User: A leucine near the C-terminus of the target, a HIT domain-containing protein from Streptomyces, sits where several helices of a 74-residue minibinder converge. How do mutations in that binder change the interface?

Target: MTAASEPAQSRCALCSALSERVVLDLRHAVILLPLRAHIAAKDGGHLVVVPRRHEPSRMRLTPVEMLSMEFGSLIASVALTQVLGTDWFNYQENGNWSVESADRHMHLHVYGRSKEAEVQTYGEALRFPLRVQLDTWHVPSLSRQQAADIREAARSAAGSPDFGLLRDALGELSRPV

Starting binder: MVEEKLKNVAKEIAEEEGISEREALVYLLAYILQAYMTNGKKTIRTGDPVAERAYERAMEFLREHPEILDIFRR

A model of the two together, with the target as the first chain:
């Protein structure tokens, strides 16, 4: 018998993201493939970083969650660069203003920017779908091979000497921080 | 260099507070990151005395060694 006190979390796509969406699990944060990409691979790509806990607001994150979200964003950026040749990044939270407060799960978009972009022209503002347009926003997703390569690049980046201090801090903890 | 100095502060906190060095390092890095992201504005207050003491040490370290922020600028 599961606890009946968590119905919103059981309905949350981010709390229960399917394993095929997971790029890298950092324990307190997860890097995900977006359900519907906003930026095409050839325009620079798009990954999402979420806290594992169902937390509506960045202002309420614990220290370990804050640090894990930052680590995840750096890893995601490295992975997009290595696999897609992404030139720069916009890091953005788009909010969940239309969703009830308890149902919100904050997440960070890592939007890639490419000098070779065809739609999201480099040097111009990103064009974002309105919430009501998400089902009709026609952006090609990563191919299966690109997704596999991104998972491998993320795993490799997480083990990189460049992130040694962050990895040392975010390894196994004797208690939550 | 600066990273090792921060690890030494983490060791001191760990000994003083009875927590692991890794836990101390998480506190220090998280508070330094928070200061970086808020331009030093004071934004978070906790009821955890260990966290409050780590915050004070993190702000002292950041003042003395601002180059630690390079770990977030890679």
């Amino acid at each position: 018998m599961t606890a009946a006190s968590e119905p919103a979390q059981s309905r949350c796509a981010l709390c229960s993201a399917l394993s095929e969406r997971v790029v890298l699990d950092l324990r307190h944060a997860v890097i995900l493939l977006p359900l519907r990409a906003h930026i095409a691979a050839k325009d620079g790509g798009h990954l999402v970083v979420v806290p594992r806990r169902h937390e509506p607001s960045r202002m309420r994150l614990t220290p370990v969650e804050m640090l894990s979200m930052e680590f995840g964003s750096l890893i995601a950026s490295v992975a997009l660069t290595q696999v897609l040749g992404t030139d720069w990044f916009n890091y953005q939270e788009n909010g969940n203003w239309s969703v009830e407060s308890a149902d919100r799960h904050m997440h960070l978009h890592v939007y890639g920017r490419s000098k070779e972009a065809e739609v999201q022209t480099y040097g111009e503002a990103l064009r974002f779908p309105l919430r009501v347009q998400l089902d009709t926003w026609h952006v090609p997703s990563l191919s299966r091979q690109q997704a596999a390569d991104i998972r491998e690049a993320a795993r490799s980046a997480a083990g990189s000497p460049d992130f040694g201090l962050l990895r040392d801090a975010l390894g196994e903890l004797s208690r939550p921080v | 260099m600066v990273e090792e100095k921060l690890k030494n502060v983490a060791k001191e906190i760990a000994e003083e507070e009875g927590i692991s060095e890794r836990e101390a390092l998480v506190y220090l890095l998280a508070y330094i990151l928070q200061a970086y992201m808020t331009n030093g504005k004071k934004t978070i207050r906790t009821g955890d005395p260990v966290a409050e003491r780590a915050y004070e040490r993190a702000m002292e370290f950041l003042r003395e060694h601002p180059e630690i922020l390079d770990i977030f600028r890679r």

Model: Every structure and binding outcome here is a computational prediction, not a measurement. That leucine is the target's Leu165, met by binder helices 1, 2 and 4. Binder helix 2 also lies along the target's Pro63, Val64, Met66, Leu67, Glu70 and Ala169. The starting design serves as the running best until a step improves on it.

User: What does Arg22Tyr+Glu23Trp+Ala30Tyr do in helix 2?

Model: It is predicted to bind much more weakly. Originally, Arg22 hydrogen-bonds to the target's Asp168 backbone, Glu23 grazes its Leu173, and Ala30 rests against its Pro63. The variant has no reliable placement. The added rings may crowd the interface, but none can be blamed alone.

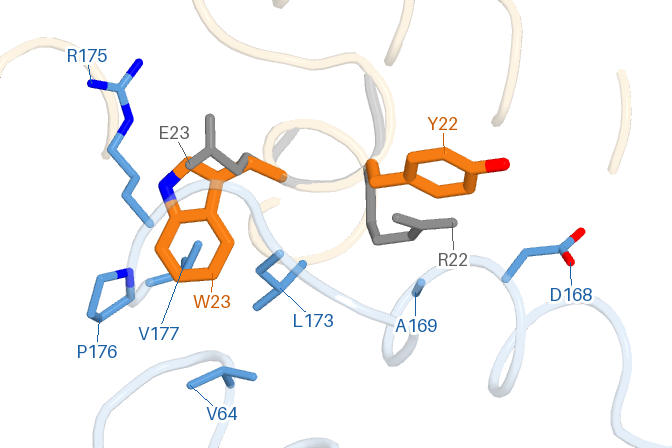
Arg22Tyr+Glu23Trp overlaid on the earlier pose near target Asp168, Ala169 and Leu173, with old side chains gray, new ones orange and target residues blue. Here and below, any dashes link polar atoms that lie close in one sampled model; some don't hold up in repeat predictions, and the text doesn't count them.

User: And Lys7Arg+Val26Phe, in helices 1 and 2?

Model: The modelled interaction gets far weaker, and the binder's position becomes uncertain. Lys7 normally forms a salt bridge with the target's Asp168, while Val26 nestles among its Pro63, Val64 and Ala169. Arginine keeps the charge, so the bulky phenylalanine seems the likelier cause.

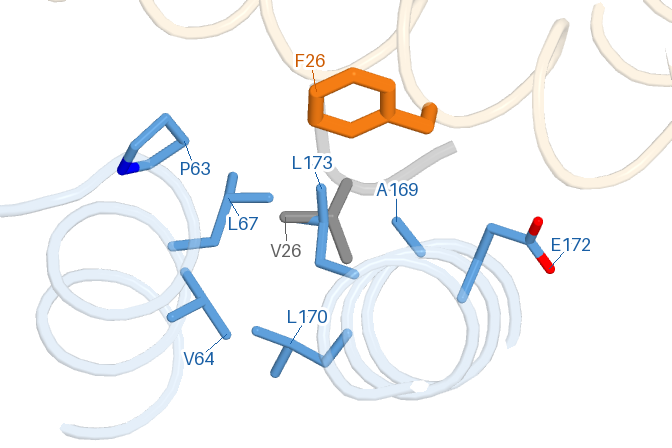
Val26Phe beside target Pro63, Val64, Leu67 and Ala169.

User: How does Gly18Leu+Arg22Gln+Leu29Ile fare?

Model: This step is predicted to destabilize the complex greatly. Gly18, in a loop, has no lasting target contact, whereas Leu29 in helix 2 spans the target's Leu67 and Leu165. Losing glycine's flexibility or branching nearer the backbone at 29 could hurt, but no dependable pose emerges to tell.

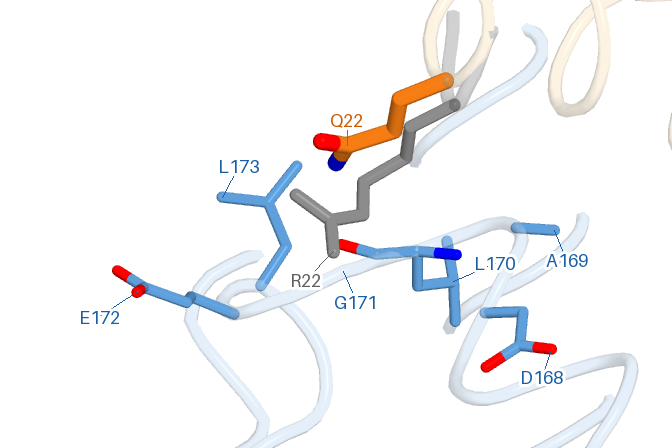
Arg22Gln beside target Asp168, Ala169 and Gly171.

User: What about Ile13Leu+Arg22Gln+Arg74Tyr?

Model: It is predicted to bind more tightly and becomes the running best. Position 13, in helix 1, stays off the interface. Gln22 hydrogen-bonds to the backbone of the target's Asp168, Ala169 and Gly171. At the binder's tail, position 74 leaves the target's Asp162 and Phe163 to lie against Ser77, Val78 and Phe89, with a hydrogen bond to Thr81. Tyrosine's ring and hydroxyl plausibly suit that mixed surface, though the mutations share the credit.

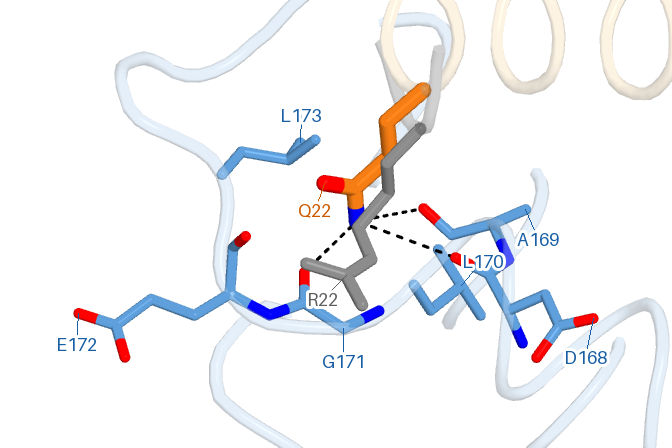
Arg22Gln with target Asp168, Ala169, Gly171 and Leu173.

User: What comes of Glu3Leu+Leu25Met+Met37Asp?

Model: Much weaker binding is predicted, with no trustworthy pose. In the running best, Glu3 in helix 1 and Leu25 in helix 2 both touch the target's Leu165, and Met37, further along helix 2, brushes its Arg58. Disturbed packing around Leu165 is one possible cause.

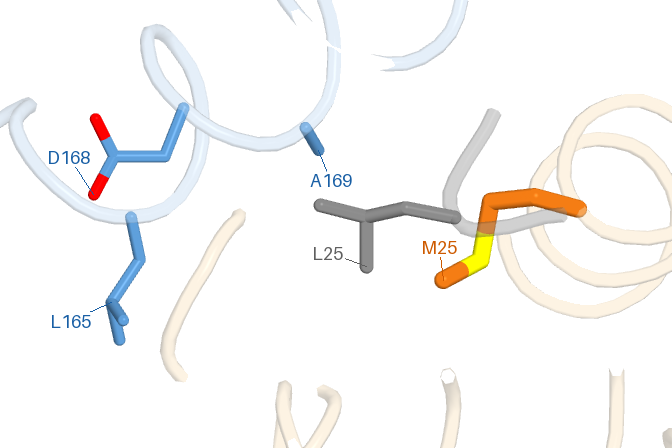
Leu25Met beside target Leu165, Asp168 and Ala169.

User: And Arg45Gln+Leu62Lys, in a loop and helix 3?

Model: The pair is predicted to stabilize the complex and is carried forward. Neither position holds a steady target contact before or after, so contacts do not explain the gain.

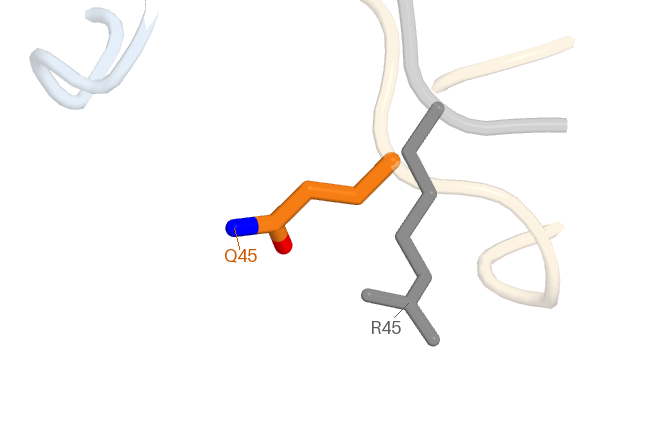
Arg45Gln, with no target residue near enough to draw.

User: What happens with Glu3Ser+Val26Phe+Tyr31Arg?

Model: The modelled interaction weakens sharply, and the binder cannot be placed with confidence. Serine shortens the side chain that meets the target's Leu165, and arginine puts charge where Tyr31, in helix 2, skims its Pro63. Phenylalanine may again overfill the valine's space.

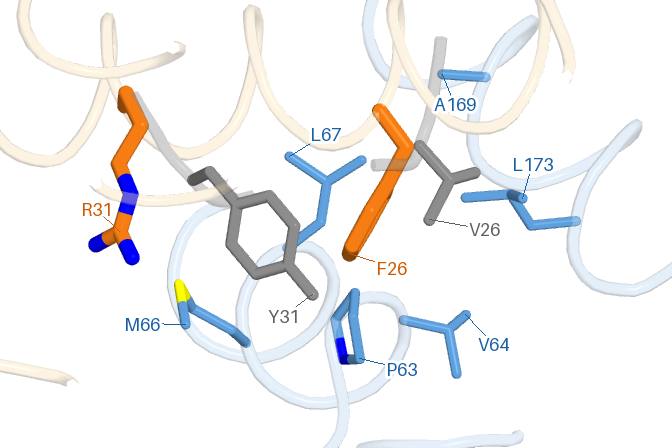
Val26Phe+Tyr31Arg near target Pro63, Val64, Met66 and Leu67.

User: How about Tyr36Asp+Met59Leu, in binder helices 2 and 3?

Model: Tighter binding is predicted, making this the running best. Neither site steadily touches the target in either form. Elsewhere, binder Lys42 reaches the target's Met59, and binder Phe72 gains contacts with its Leu67 and Leu166, suggesting an indirect effect on how the binder sits.

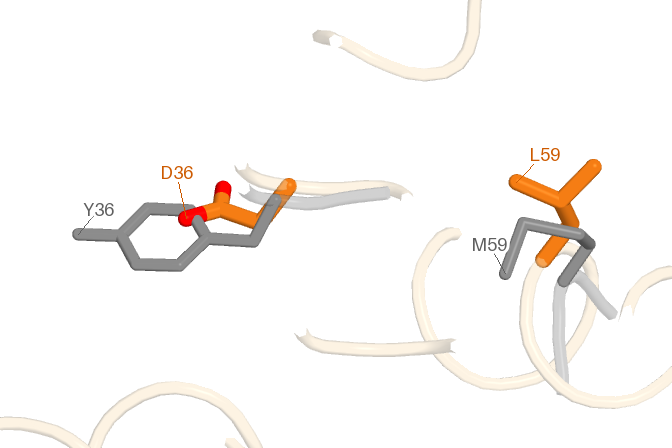
Tyr36Asp+Met59Leu, with no target residue near enough to draw.

User: What does Glu3Tyr+Tyr74Arg do?

Model: It is predicted to destabilize the complex severely. Tyr3 adds hydrogen bonds to the target's Asp168 and Leu165 backbone, but Arg74 abandons the patch around Thr81 for Asp162. Binder Lys7 and Leu25 also lose Leu165. The new hydrogen bonds apparently cannot make up for the lost packing.

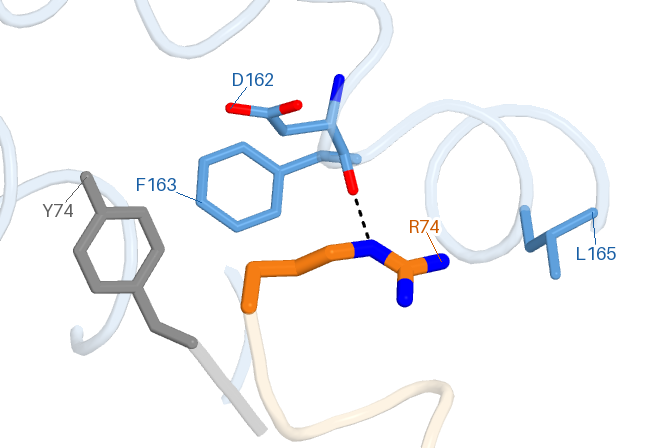
Tyr74Arg near target Asp162, Phe163 and Leu165, with the old binder overlaid on the new pose.

User: And Gln22Asp+Leu29Lys+Tyr31Asn, all in helix 2?

Model: The variant is predicted to bind far more weakly, with no settled pose. Aspartate lacks the amide hydrogens that Gln22 can offer the target's Ala169 backbone, and asparagine removes a ring from beside its Pro63. Lysine puts a charge between the target's Leu67 and Leu165, which is probably costly.

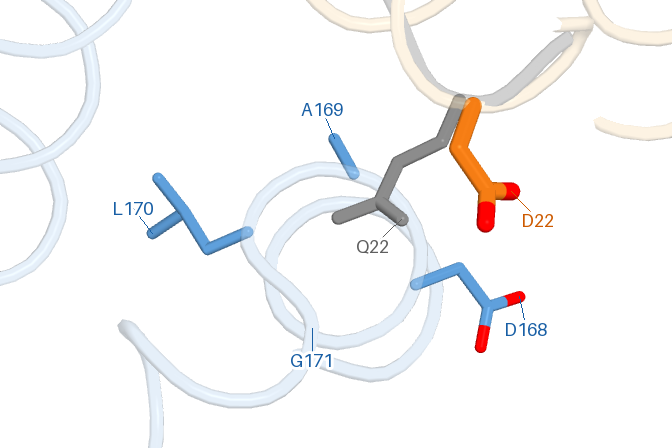
Gln22Asp overlaid on the earlier pose near target Asp168, Ala169 and Gly171.

User: How does Leu29Trp+Ala30Val+Arg73Met turn out?

Model: The modelled interaction gets much weaker, and no convincing arrangement is found. Arg73, in the binder's tail, only brushes the target's Leu74. Leu29 and Ala30 both lie against the target's Leu67, so enlarging them together may prop the helices apart.

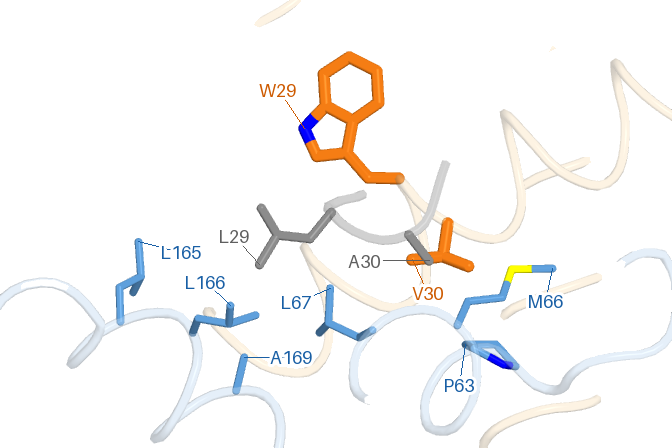
Leu29Trp+Ala30Val near target Pro63, Leu67 and Leu165.

User: What about Leu29Met+Phe72Gln+Tyr74Ser?

Model: Predicted binding is essentially unchanged, so the running best stays. Met29 keeps the target's Leu67 and Leu165 and adds Leu166 and Ala169. Gln72, in helix 4, gives up phenylalanine's contacts with the target's Leu67 and Glu70. Ser74 trades the Thr81 patch for a backbone hydrogen bond to the target's Phe163, and binder Arg73 forms a salt bridge with Glu70. Gains and losses seem to cancel, so neither aromatic residue looks indispensable.

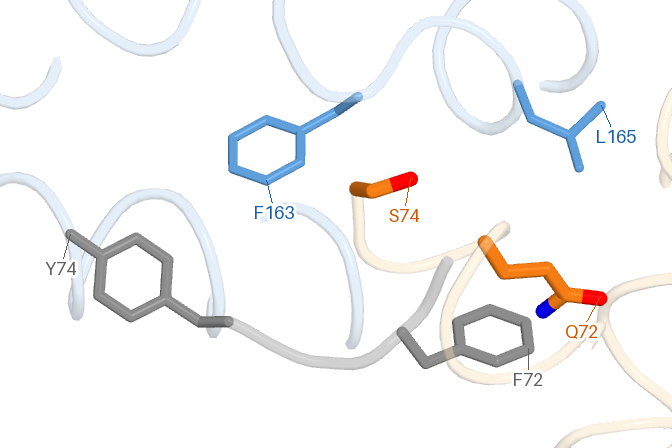
Phe72Gln+Tyr74Ser near target Phe163 and Leu165, with the old binder overlaid on the new pose.

User: And Leu29Ala+Arg73Asn?

Model: A large destabilization of the complex is predicted. Ala29 still touches the target's Leu67 but no longer reaches Leu165, and Asn73 loses the faint contact with its Leu74. Binder Val26 also loses Leu67. Alanine likely leaves a gap in the hydrophobic center of the interface.

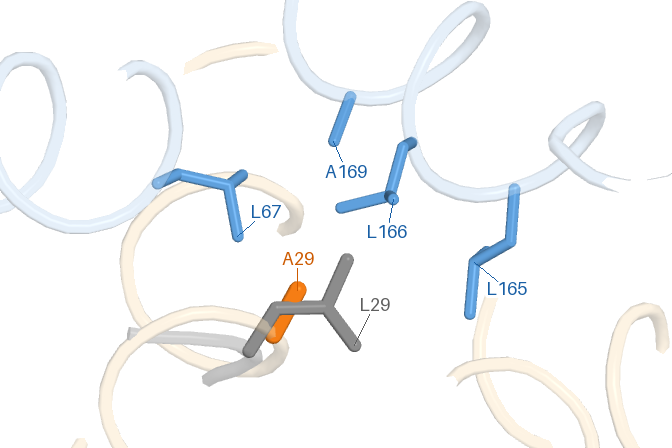
Leu29Ala beside target Leu67, Leu165, Leu166 and Ala169.

User: What follows from Tyr27Ile+Ala30Gln+Arg73Lys?

Model: Binding is predicted to be much weaker, and the pose is unresolved. Tyr27 and Ala30 in helix 2 normally flank the target's Pro63. Removing the ring and pushing a long polar side chain into alanine's place probably matters more than the conservative swap in the tail.

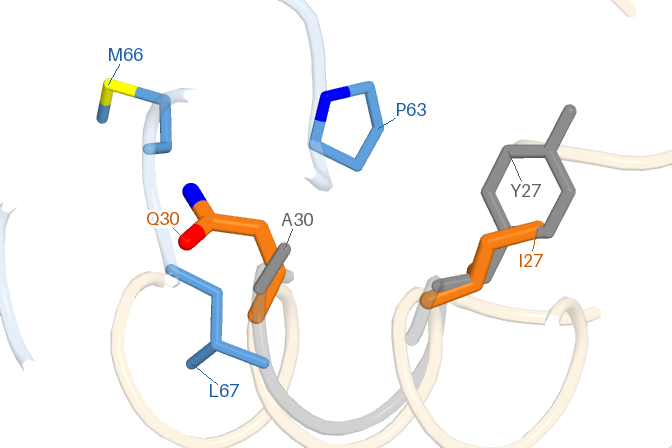
Tyr27Ile+Ala30Gln near target Pro63, Met66 and Leu67.

User: How does Leu25Lys+Val26Phe do?

Model: The modelled interaction becomes far weaker, without a credible pose. Lysine brings charge to where Leu25 covers the target's Leu165 and Ala169. Phe26 again accompanies a large loss, which suggests crowding, although it never appears alone.

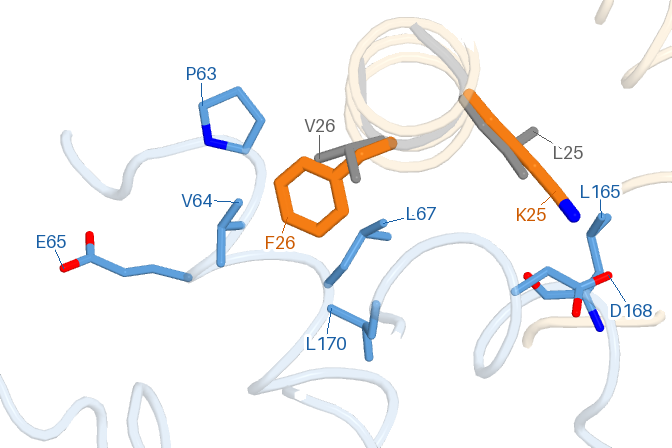
Leu25Lys+Val26Phe overlaid on the earlier pose near target Pro63, Val64, Leu67 and Leu165.

User: And Leu29Ile+Gln34Met+Lys42Asp?

Model: It is predicted to bind much more weakly. Ile29 retains the target's Leu67 and Leu165, but Met34 in helix 2 keeps only Met66, and both it and the loop residue Asp42 lose the target's Met59. Binder Ala30 and Phe72 lose Leu67, and Tyr74 loses its hydrogen bond to Thr81. The whole interface appears to loosen, with no single cause isolated.

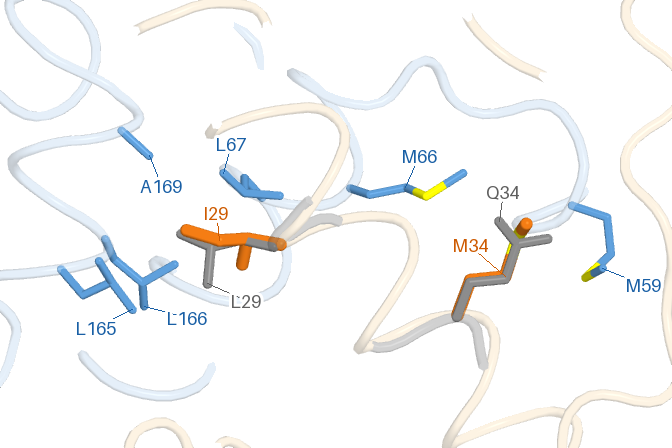
Leu29Ile+Gln34Met near target Met59, Met66, Leu67 and Leu165.

User: What does Leu33Lys+Met37Leu+Ile44Pro do?

Model: The modelled interaction gets stronger, and these mutations join the running best. In helix 2, Lys33 keeps leucine's contact with the target's Glu70. Their opposite charges may help, though no salt bridge appears. Leu37 only skims the target's Arg58, which methionine meets more fully. Pro44, unlike isoleucine, grazes the target's Met59, and neighboring Gln45 now lies against that residue and forms a backbone-to-backbone hydrogen bond with it. Proline may stiffen the loop in a useful shape, despite a few contacts lost elsewhere.

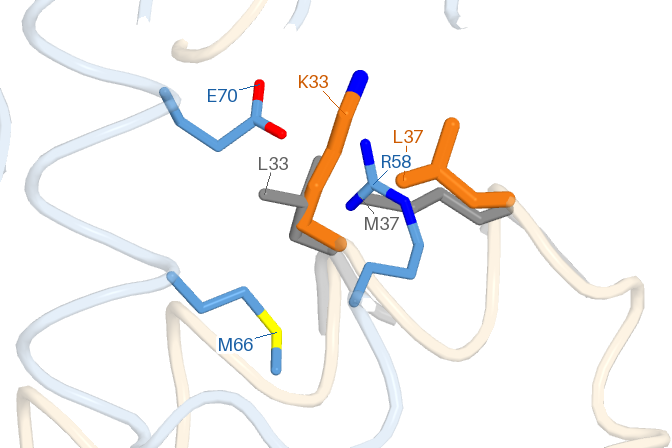
Leu33Lys+Met37Leu near target Arg58, Met66 and Glu70.

User: Which design is best overall?

Model: This last one, which is predicted to bind far more tightly than the start, with a confidently modelled interface. It carries Ile13Leu+Arg22Gln+Leu33Lys+Tyr36Asp+Met37Leu+Ile44Pro+Arg45Gln+Met59Leu+Leu62Lys+Arg74Tyr.

Final binder: MVEEKLKNVAKELAEEEGISEQEALVYLLAYIKQADLTNGKKTPQTGDPVAERAYERALEFKREHPEILDIFRY

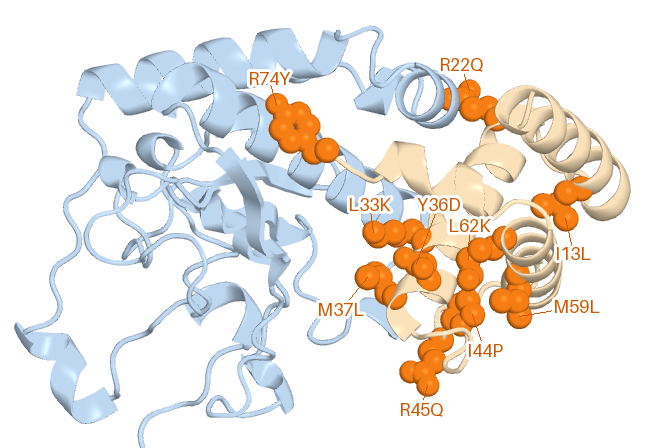
The whole final complex, with the target pale blue, the binder pale orange and side chains that differ from the start as orange spheres.

User: So what does this target want from a binder?

Model: The predictions favor a closely fitted hydrophobic face on helix 2, covering the target's Pro63, Val64, Leu67, Leu165 and Ala169. That means leucine at binder position 25, compact valine at 26, tyrosine at 27, leucine or perhaps methionine at 29, and alanine at 30. Binder Glu3, Ile71 and Phe72 extend the cover over the target's two leucines.

Around the rim, they favor Lys7 paired with the target's Asp168, Gln22 bonding to its Ala169 backbone, Lys33 beside its Glu70, and Gln34 and the Pro44–Gln45 loop at its Met59. Binder Tyr74 suits the patch around the target's Thr81, though other contacts can apparently replace it.

Since the mutations come in groups, the warnings are inferences. The predictions disfavor added bulk at 26 or 30, charge at 25 or 29, and a side chain at 29 that is much smaller, much larger or branched close to the backbone.